# Designing a minibinder against 7,8-dihydroneopterin aldolase

The target is 7,8-dihydroneopterin aldolase from Bacteroidota.

Target sequence: MGIIRVEDIRCFAYHGCLEEEGVVGTEFSVDVELKADLSVSAKSDLLADTIDYVAVSRLVQEEMAIRSKLIEHVAQRIIKRLMQDFCSVESSKVVVVKHAAPIYGEVKRVSVTLEAKK

Starting binder sequence: NEQEEREREFNRKFQRIGIKYFRKLKKAKKKGDRGKMLRILREFIREAVRFFRKNPGIPKVVKIEKALRVIRVVEYFGLDTDEAERALDKVLNQ

The predicted pose of the binder on its target:
């Protein structure tokens, strides 16, 4: 059993409840952690045997491009696809971070963490 | 790192500018005052241009991305984008 982390996936996106958020947008980042049996790819040294972290990053970008009002809503879409698209994954953790949220006063960032298991 | 933090601060400050002018445009649109909307648009363009000039260490690609946000706001309010495109293109190619 091993862990793959794809961290600080940077996305410009429009998540938020306010009208101006859906037009102006802001910077987000996403961290993904996947727990899976990596023994096959560790032995074979073949890209086909591992979890393709480029595909993970692409998945995140695709979901982040679809506006949600709540960041936990987009986090839920991401984690659902991670568990569906990578059948070898036993559990996953997703952190969605919203940067530059001036609507919240002096708060530099807001984040949501979701976890899923098979 | 120090460059990553500079870019995040630049992005935060620009987002505040964008929110400010979005709200001003929305208020003027509610009143049906297109003349005021055009004056606010010109203020937005001027402030965005000044902000880019004050931050010469920020990569051009980051500034282009912010310029596209200005255009997106202008389009959202149904205003002509030509003035914004010309002014932003000029500052980005200096």
């Amino acid at each position: 059993m091993g862990i793959i982390r794809v961290e600080d996936i940077r996305c410009f996106a429009y998540h938020g409840c306010l009208e101006e958020e859906g037009v102006v947008g802001t910077e987000f980042s996403v961290d993904v952690e996947l727990k899976a049996d990596l023994s096959v790819s560790a032995k074979s040294d073949l890209l086909a045997d591992t979890i393709d972290y480029v595909a993970v990053s692409r998945l995140v970008q695709e979901e982040m491009a679809i506006r949600s009002k709540l960041i936990e809503h987009v986090a839920q879409r991401i984690i659902k696809r991670l568990m569906q698209d990578f059948c070898s994954v036993e559990s996953s953790k997703v952190v969605v971070v919203k940067h530059a949220a001036p609507i919240y006063g002096e708060v530099k960032r807001v984040s949501v963490t979701l976890e899923a298991k098979k | 790192n120090e460059q990553e933090e500079r870019e995040r601060e630049f992005n935060r400050k620009f987002q505040r500018i964008g929110i400010k002018y979005f709200r001003k445009l929305k208020k003027a649109k509610k009143k049906g005052d297109r003349g005021k909307m055009l004056r606010i648009l010109r203020e937005f363009i001027r402030e965005a241009v000044r902000f880019f000039r004050k931050n010469p260490g920020i990569p051009k690609v980051v500034k282009i991305e912010k310029a596209l946000r200005v255009i997106r706001v202008v389009e959202y309010f149904g205003l002509d984008t030509d003035e914004a495109e010309r002014a932003l293109d000029k500052v980005l190619n200096q």

Nothing here was measured in an experiment: all structures and effects on binding are computed predictions.

## Trial 1: F22L

F22L, in the binder's first helix, is predicted to impair binding severely. In the starting design, F22 rests against the target's E19, E20, V23 and V24. With leucine, the binder cannot be placed reliably, so there are no new contacts to compare. A smaller aliphatic side chain probably cannot cover this patch as the broad ring does. The starting design remains the incumbent, the best design so far.

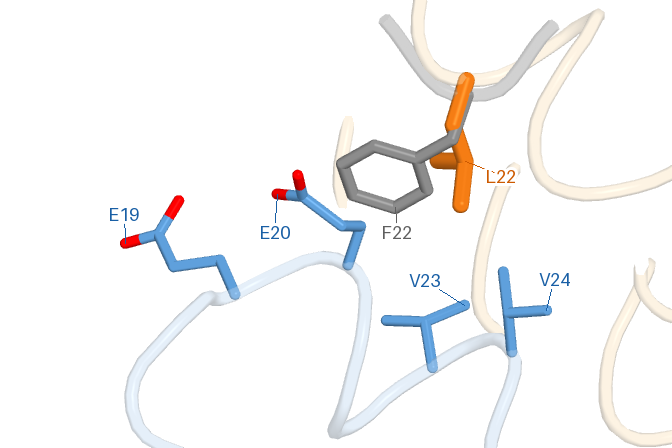
F22L beside target E19, E20, V23 and V24, with the old side chain in gray, the new one in orange and target residues in blue. Only one of the repeated predictions is pictured each time, with dashes for its possible hydrogen bonds; the text goes by what most predictions agree on, which may be fewer bonds.

## Trial 2: R69K

R69K, in the binder's third helix, comes out behind in the prediction. Arginine lies against target F12 and forms a hydrogen bond with target Y14. Lysine keeps only the contact with F12. It appears to give up an interaction without supplying a replacement, even though the charge is conserved.

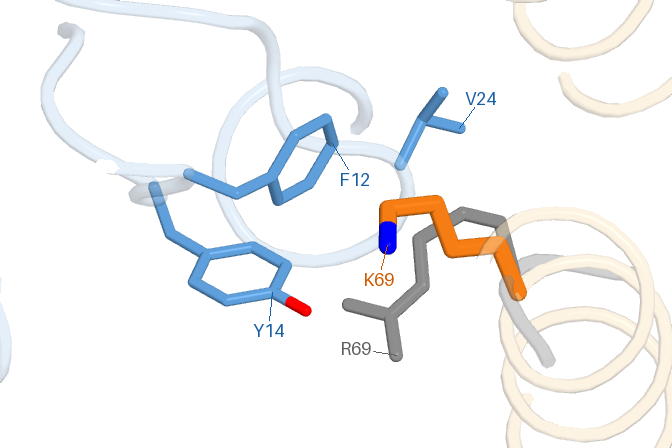
R69K with target F12, Y14 and V24.

## Trial 3: R8Q

R8Q, in the first helix, leaves predicted binding about the same and is not kept. The binder's R8 makes a salt bridge with target D8 and a hydrogen bond with H99, but it also sits near the target's positive R10 and R109. Glutamine only grazes R109. Attraction and repulsion disappear together, and the two effects may roughly cancel.

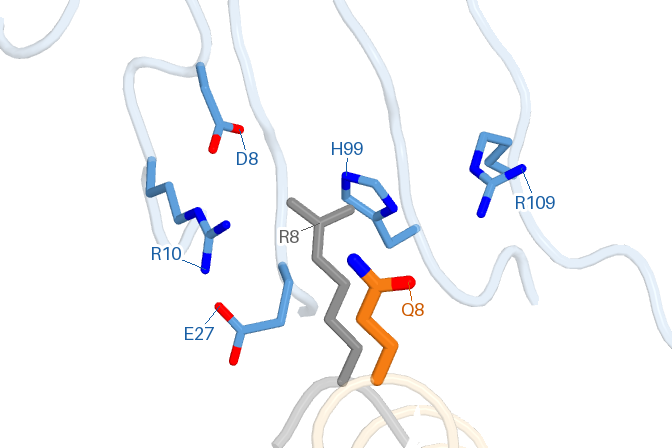
R8Q among target D8, R10, H99 and R109.

## Trial 4: R23N

R23N is expected to hurt binding. From the first helix, R23 lies along target E20 and forms a salt bridge with it. Asparagine, shorter and neutral, hardly reaches that glutamate, which suggests that this position benefits from length and positive charge.

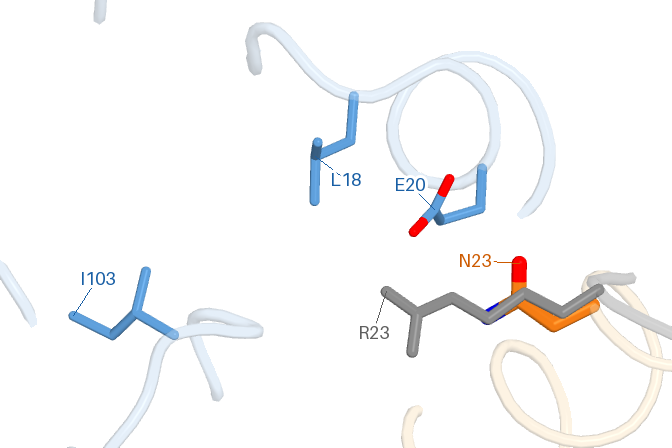
R23N near target L18, E20 and I103.

## Trial 5: E65Q

E65Q, in the third helix, is predicted to improve binding and becomes part of the incumbent. Neither residue holds a consistent contact with the target, so direct contacts do not explain the gain. Glutamine preserves the approximate shape of glutamate while removing its charge, which might ease longer-range repulsion from target E27.

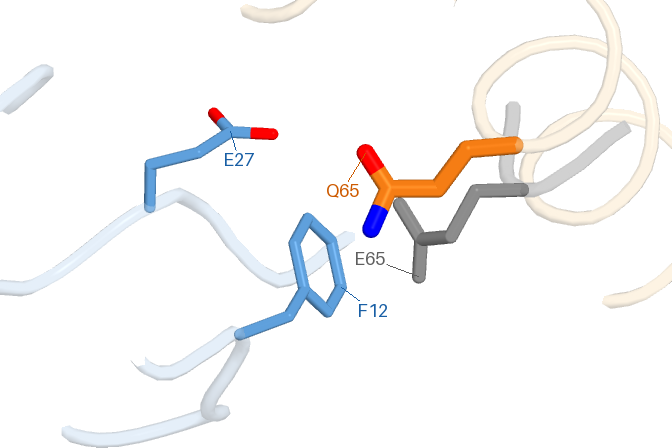
E65Q with target F12 and E27.

## Trial 6: F22H

The predicted effect of F22H is strongly negative. Histidine still meets target E20 and V23, but loses phenylalanine's contacts with E19 and V24. Binder R72 also loses its packing against target V23. Binder E5 gains a salt bridge with target R109, and binder K26 settles against target E19, without making up the difference. Taken with F22L, this suggests that position 22 needs a side chain that is both large and nonpolar.

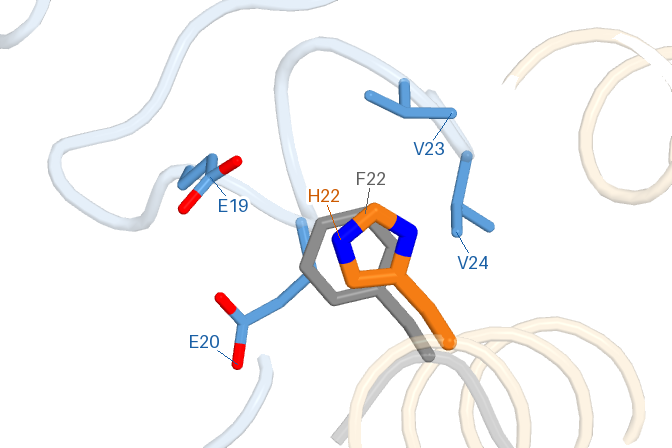
F22H beside target E19, E20, V23 and V24.

## Trial 7: Q65M

Q65M makes no appreciable difference to predicted binding, so Q65 stays. Methionine, like glutamine, finds no lasting partner on the target. That two quite different neutral residues fare alike supports the idea that the earlier gain comes from removing a negative charge.

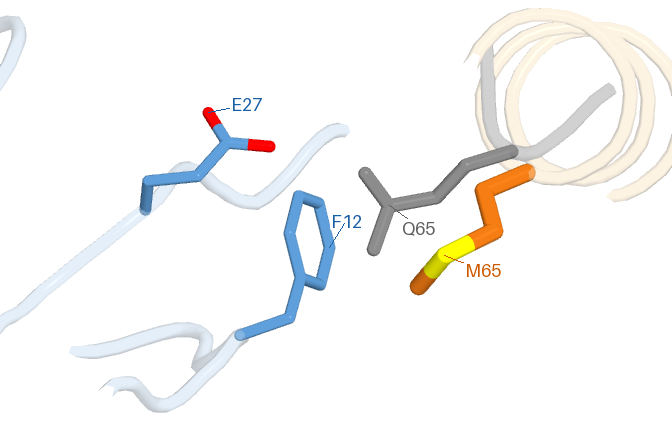
Q65M with target F12 and E27.

## Trial 8: N11L

N11L, in the first helix, comes out far behind in the prediction. The incumbent's N11 sits against target E27, which leucine only brushes. Elsewhere, binder R16 gains a salt bridge with target E106, and binder R12 is no longer close to the like charge of target R109. A small polar amide plausibly suits the E27 carboxylate better than a branched hydrocarbon, although the contacts do not fully explain so large a loss.

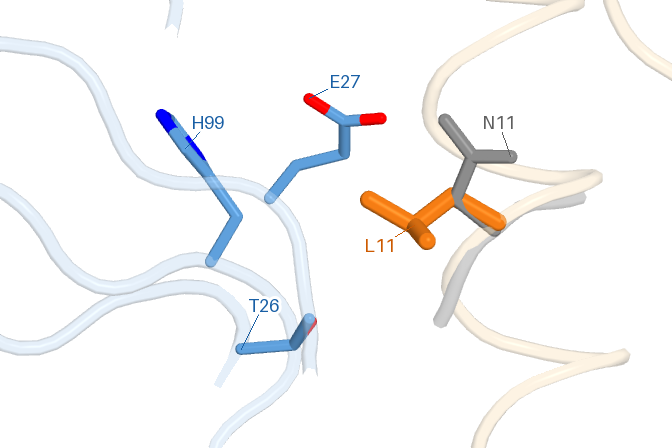
N11L near target T26, E27 and H99.

## Trial 9: R8H

R8H is predicted to impair binding. Histidine stays against target H99 but loses arginine's hydrogen bond to it and the salt bridge with target D8. Binder Q15 gains a hydrogen bond to the backbone of target G25. Since glutamine gives up the same bonds at no evident cost, their loss is an incomplete explanation. The rigid ring may fit this site less well than a flexible polar chain.

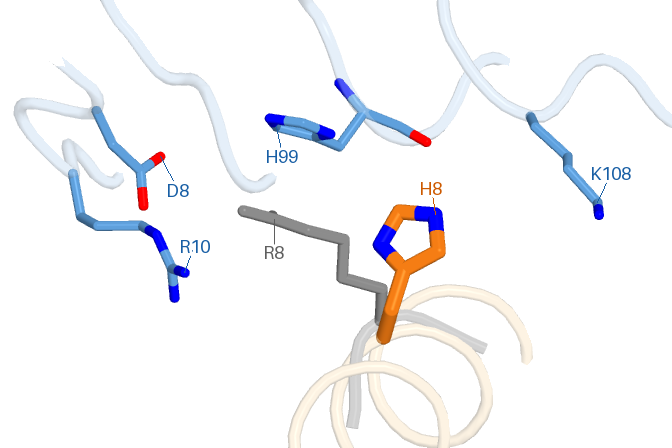
R8H among target D8, R10, H99 and K108.

## Trial 10: I19Y

For I19Y, in the first helix, the predicted effect is negative. Tyrosine retains isoleucine's contacts with target E20 and V24 and adds E21, while binder N11 gains a hydrogen bond with target E27. However, binder R12 draws away from target K108 and R109, and binder K66 loses its salt bridge with target E27. The larger side chain may shift the binder, gaining local contact at the expense of the wider fit.

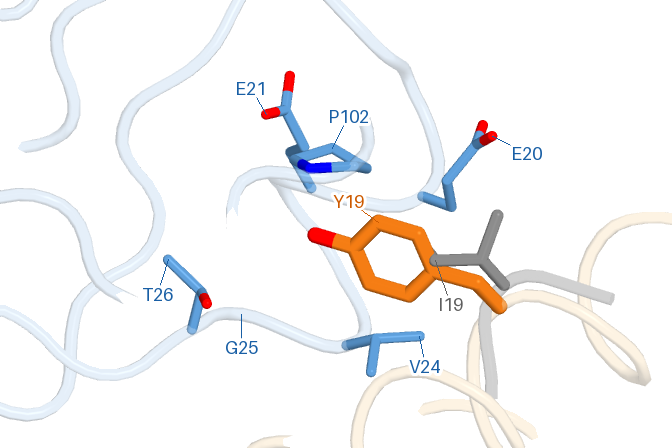
I19Y with target E20, E21, V24 and P102.

## Trial 11: R12H

R12H, also in the first helix, is expected to hurt binding. Arginine stretches along the target's H99, A100 and K108 and forms a hydrogen bond with the K108 backbone. Histidine reaches only H99. The salt bridge from binder R8 to target D8 also disappears, as does the contact between binder Q15 and target A100. Arginine's reach seems worth the cost of lying near the positive target R109.

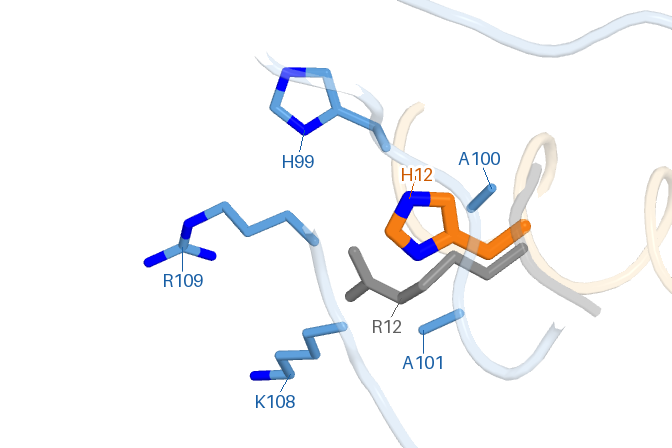
R12H beside target H99, A100, K108 and R109.

## Trial 12: K26Y

The prediction puts K26Y behind the incumbent. K26, farther along the first helix, forms a salt bridge with target E19, whereas tyrosine makes no persistent contact. The likely cost is the lost charge pair, for which the ring offers nothing in return.

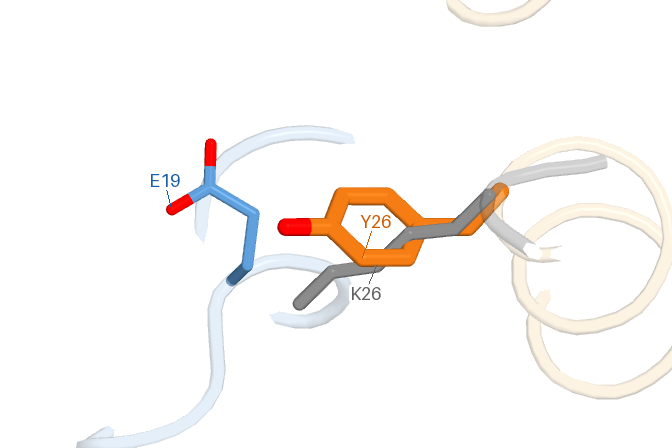
K26Y with target E19.

## Trial 13: R23E

R23E is predicted to impair binding greatly. Both the packing and the salt bridge with target E20 vanish. Distant contacts also change: binder R8 gives up its bonds to target D8 and H99 and pairs with E27, binder N11 leaves E27, and binder E5 pairs with target R109. The loss exceeds that of neutral R23N, as one would expect if attraction to E20 has turned into repulsion.

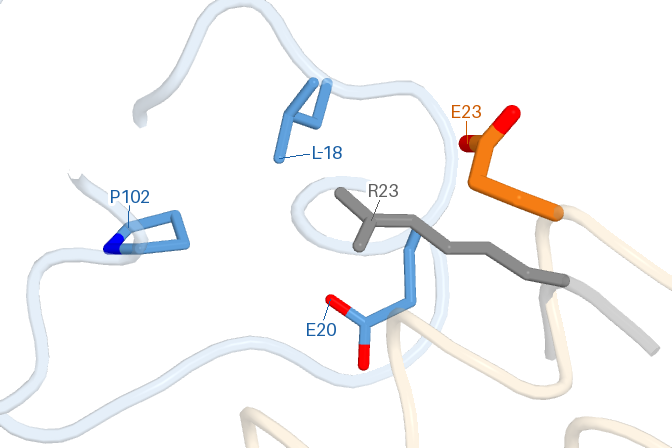
R23E near target L18, E20 and P102.

## Trial 14: R8L

R8L has a negative predicted effect. Leucine touches target H99 but cannot reproduce arginine's polar bonds to it or to target D8. New contacts from binder E5, N11 and Q15 to target R109, E27 and T26, respectively, do not compensate. Of the replacements tried here, only glutamine is tolerated, which points to a preference for a flexible polar side chain in these charged surroundings.

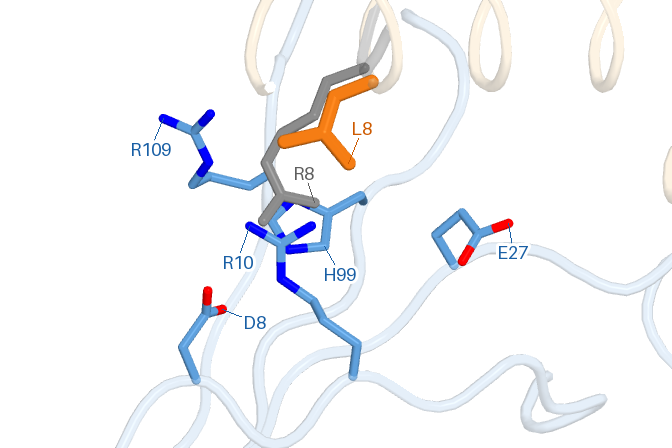
R8L among target D8, R10, E27, H99 and R109.

## Trial 15: Q15H

Q15H, in the first helix, is expected to help binding and joins E65Q in the incumbent. Just before this mutation, Q15 rests on target A100 alone. Histidine contacts target T26, A100 and A101. Its flat ring probably offers a broader surface to these small side chains while keeping the position polar.

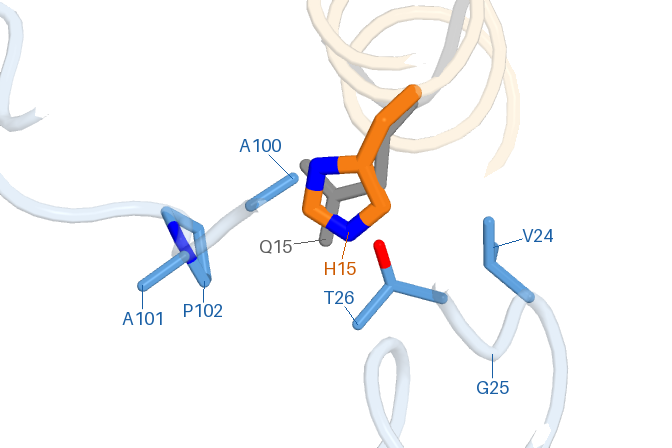
Q15H beside target T26, A100, A101 and P102.

## Trial 16: K30E

K30E comes out about level with the incumbent in the prediction and is not adopted. Neither lysine nor glutamate engages the target consistently from this part of the first helix. Unlike position 23, this site seems too far from any partner for a charge reversal to matter.

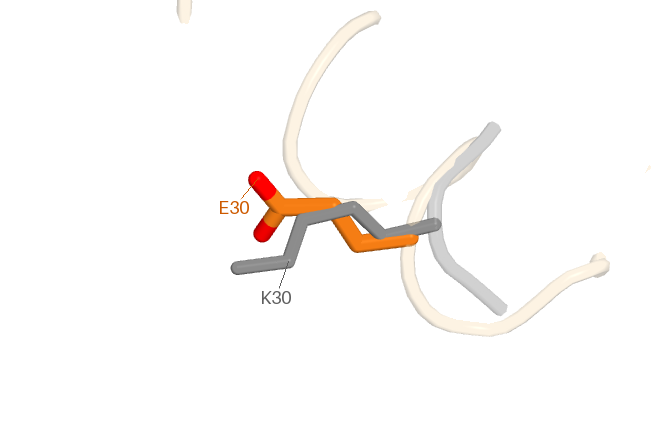
K30E, with no target residue close enough to be drawn.

## Trial 17: R69V

R69V comes out ahead in the prediction and is carried forward. Valine gives up the hydrogen bond with target Y14, keeps the contact with F12 and adds one with V24. Binder H15 now also meets target P102. Both lysine and valine lose the Y14 bond, but only valine gains nonpolar packing, which may explain their opposite outcomes. The comparison is imperfect because this binder also carries E65Q and Q15H.

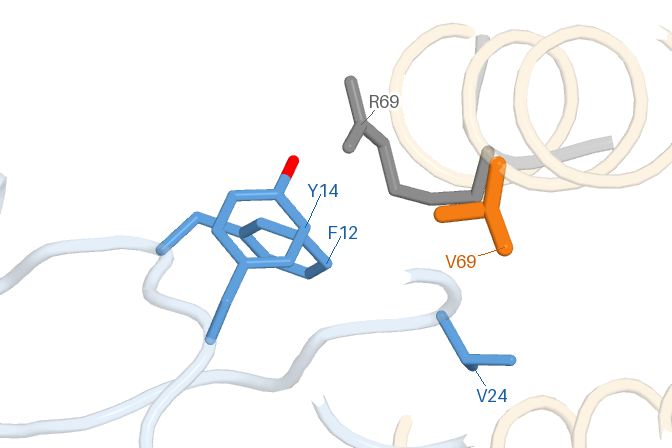
R69V with target F12, Y14 and V24.

## Trial 18: K66Q

K66Q, in the third helix, is expected to hurt binding, so K66 stays. Lysine forms a salt bridge with target E27, while glutamine merely skims target F12. E27 instead pairs with binder R8, and its packing against binder N11 gives way to a hydrogen bond. Binder R12 gains a hydrogen bond to the backbone of target H99. These rearrangements apparently fall short of replacing the original charge pair.

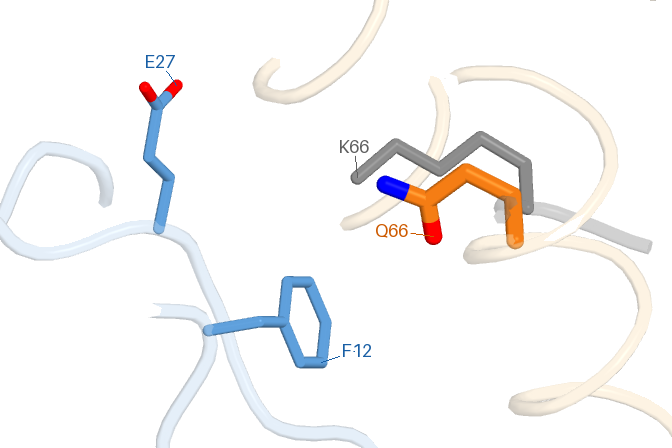
K66Q near target F12 and E27.

## The final design: E65Q, Q15H and R69V

The best design overall carries E65Q, Q15H and R69V. It comes out far ahead of the start in the prediction, and its interface is modelled with confidence.

Final binder sequence: NEQEEREREFNRKFHRIGIKYFRKLKKAKKKGDRGKMLRILREFIREAVRFFRKNPGIPKVVKIQKALVVIRVVEYFGLDTDEAERALDKVLNQ

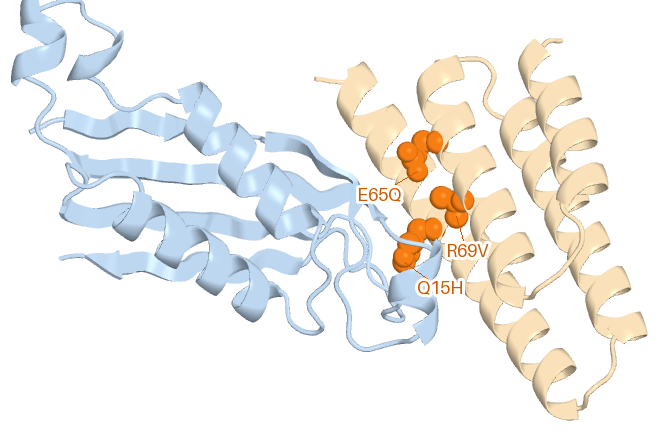
The final complex, with the target in pale blue, the binder in pale orange and the side chains that differ from the start as orange spheres.

## What this target wants from a binder

The predictions favor close nonpolar packing around the target's V23, V24 and F12. On the binder, that means a large hydrophobic ring at F22 and compact branched side chains at I19 and V69. H15 extends the packing across the target's loop from A100 to P102. Binder R72 and Y76 also contact target V23, and binder E4 pairs with target R10, but no trial tests these positions.

Around this center, the predictions favor long, positive side chains facing the target's glutamates: binder R23 with E20, K26 with E19 and K66 with E27. They also favor a small amide at binder position 11, arginine's reach at 12, a flexible polar residue at 8 and a neutral one at 65, where glutamine lies against target F12 in the final model.

The changes to avoid most, by predicted cost, are a smaller or more polar residue at binder position 22, a negative charge at 23 and leucine at 11. The predictions also disfavor tyrosine's bulk at 19, histidine at 8 or 12, leucine at 8, lysine at 69 and the loss of positive charge at 23, 26 or 66.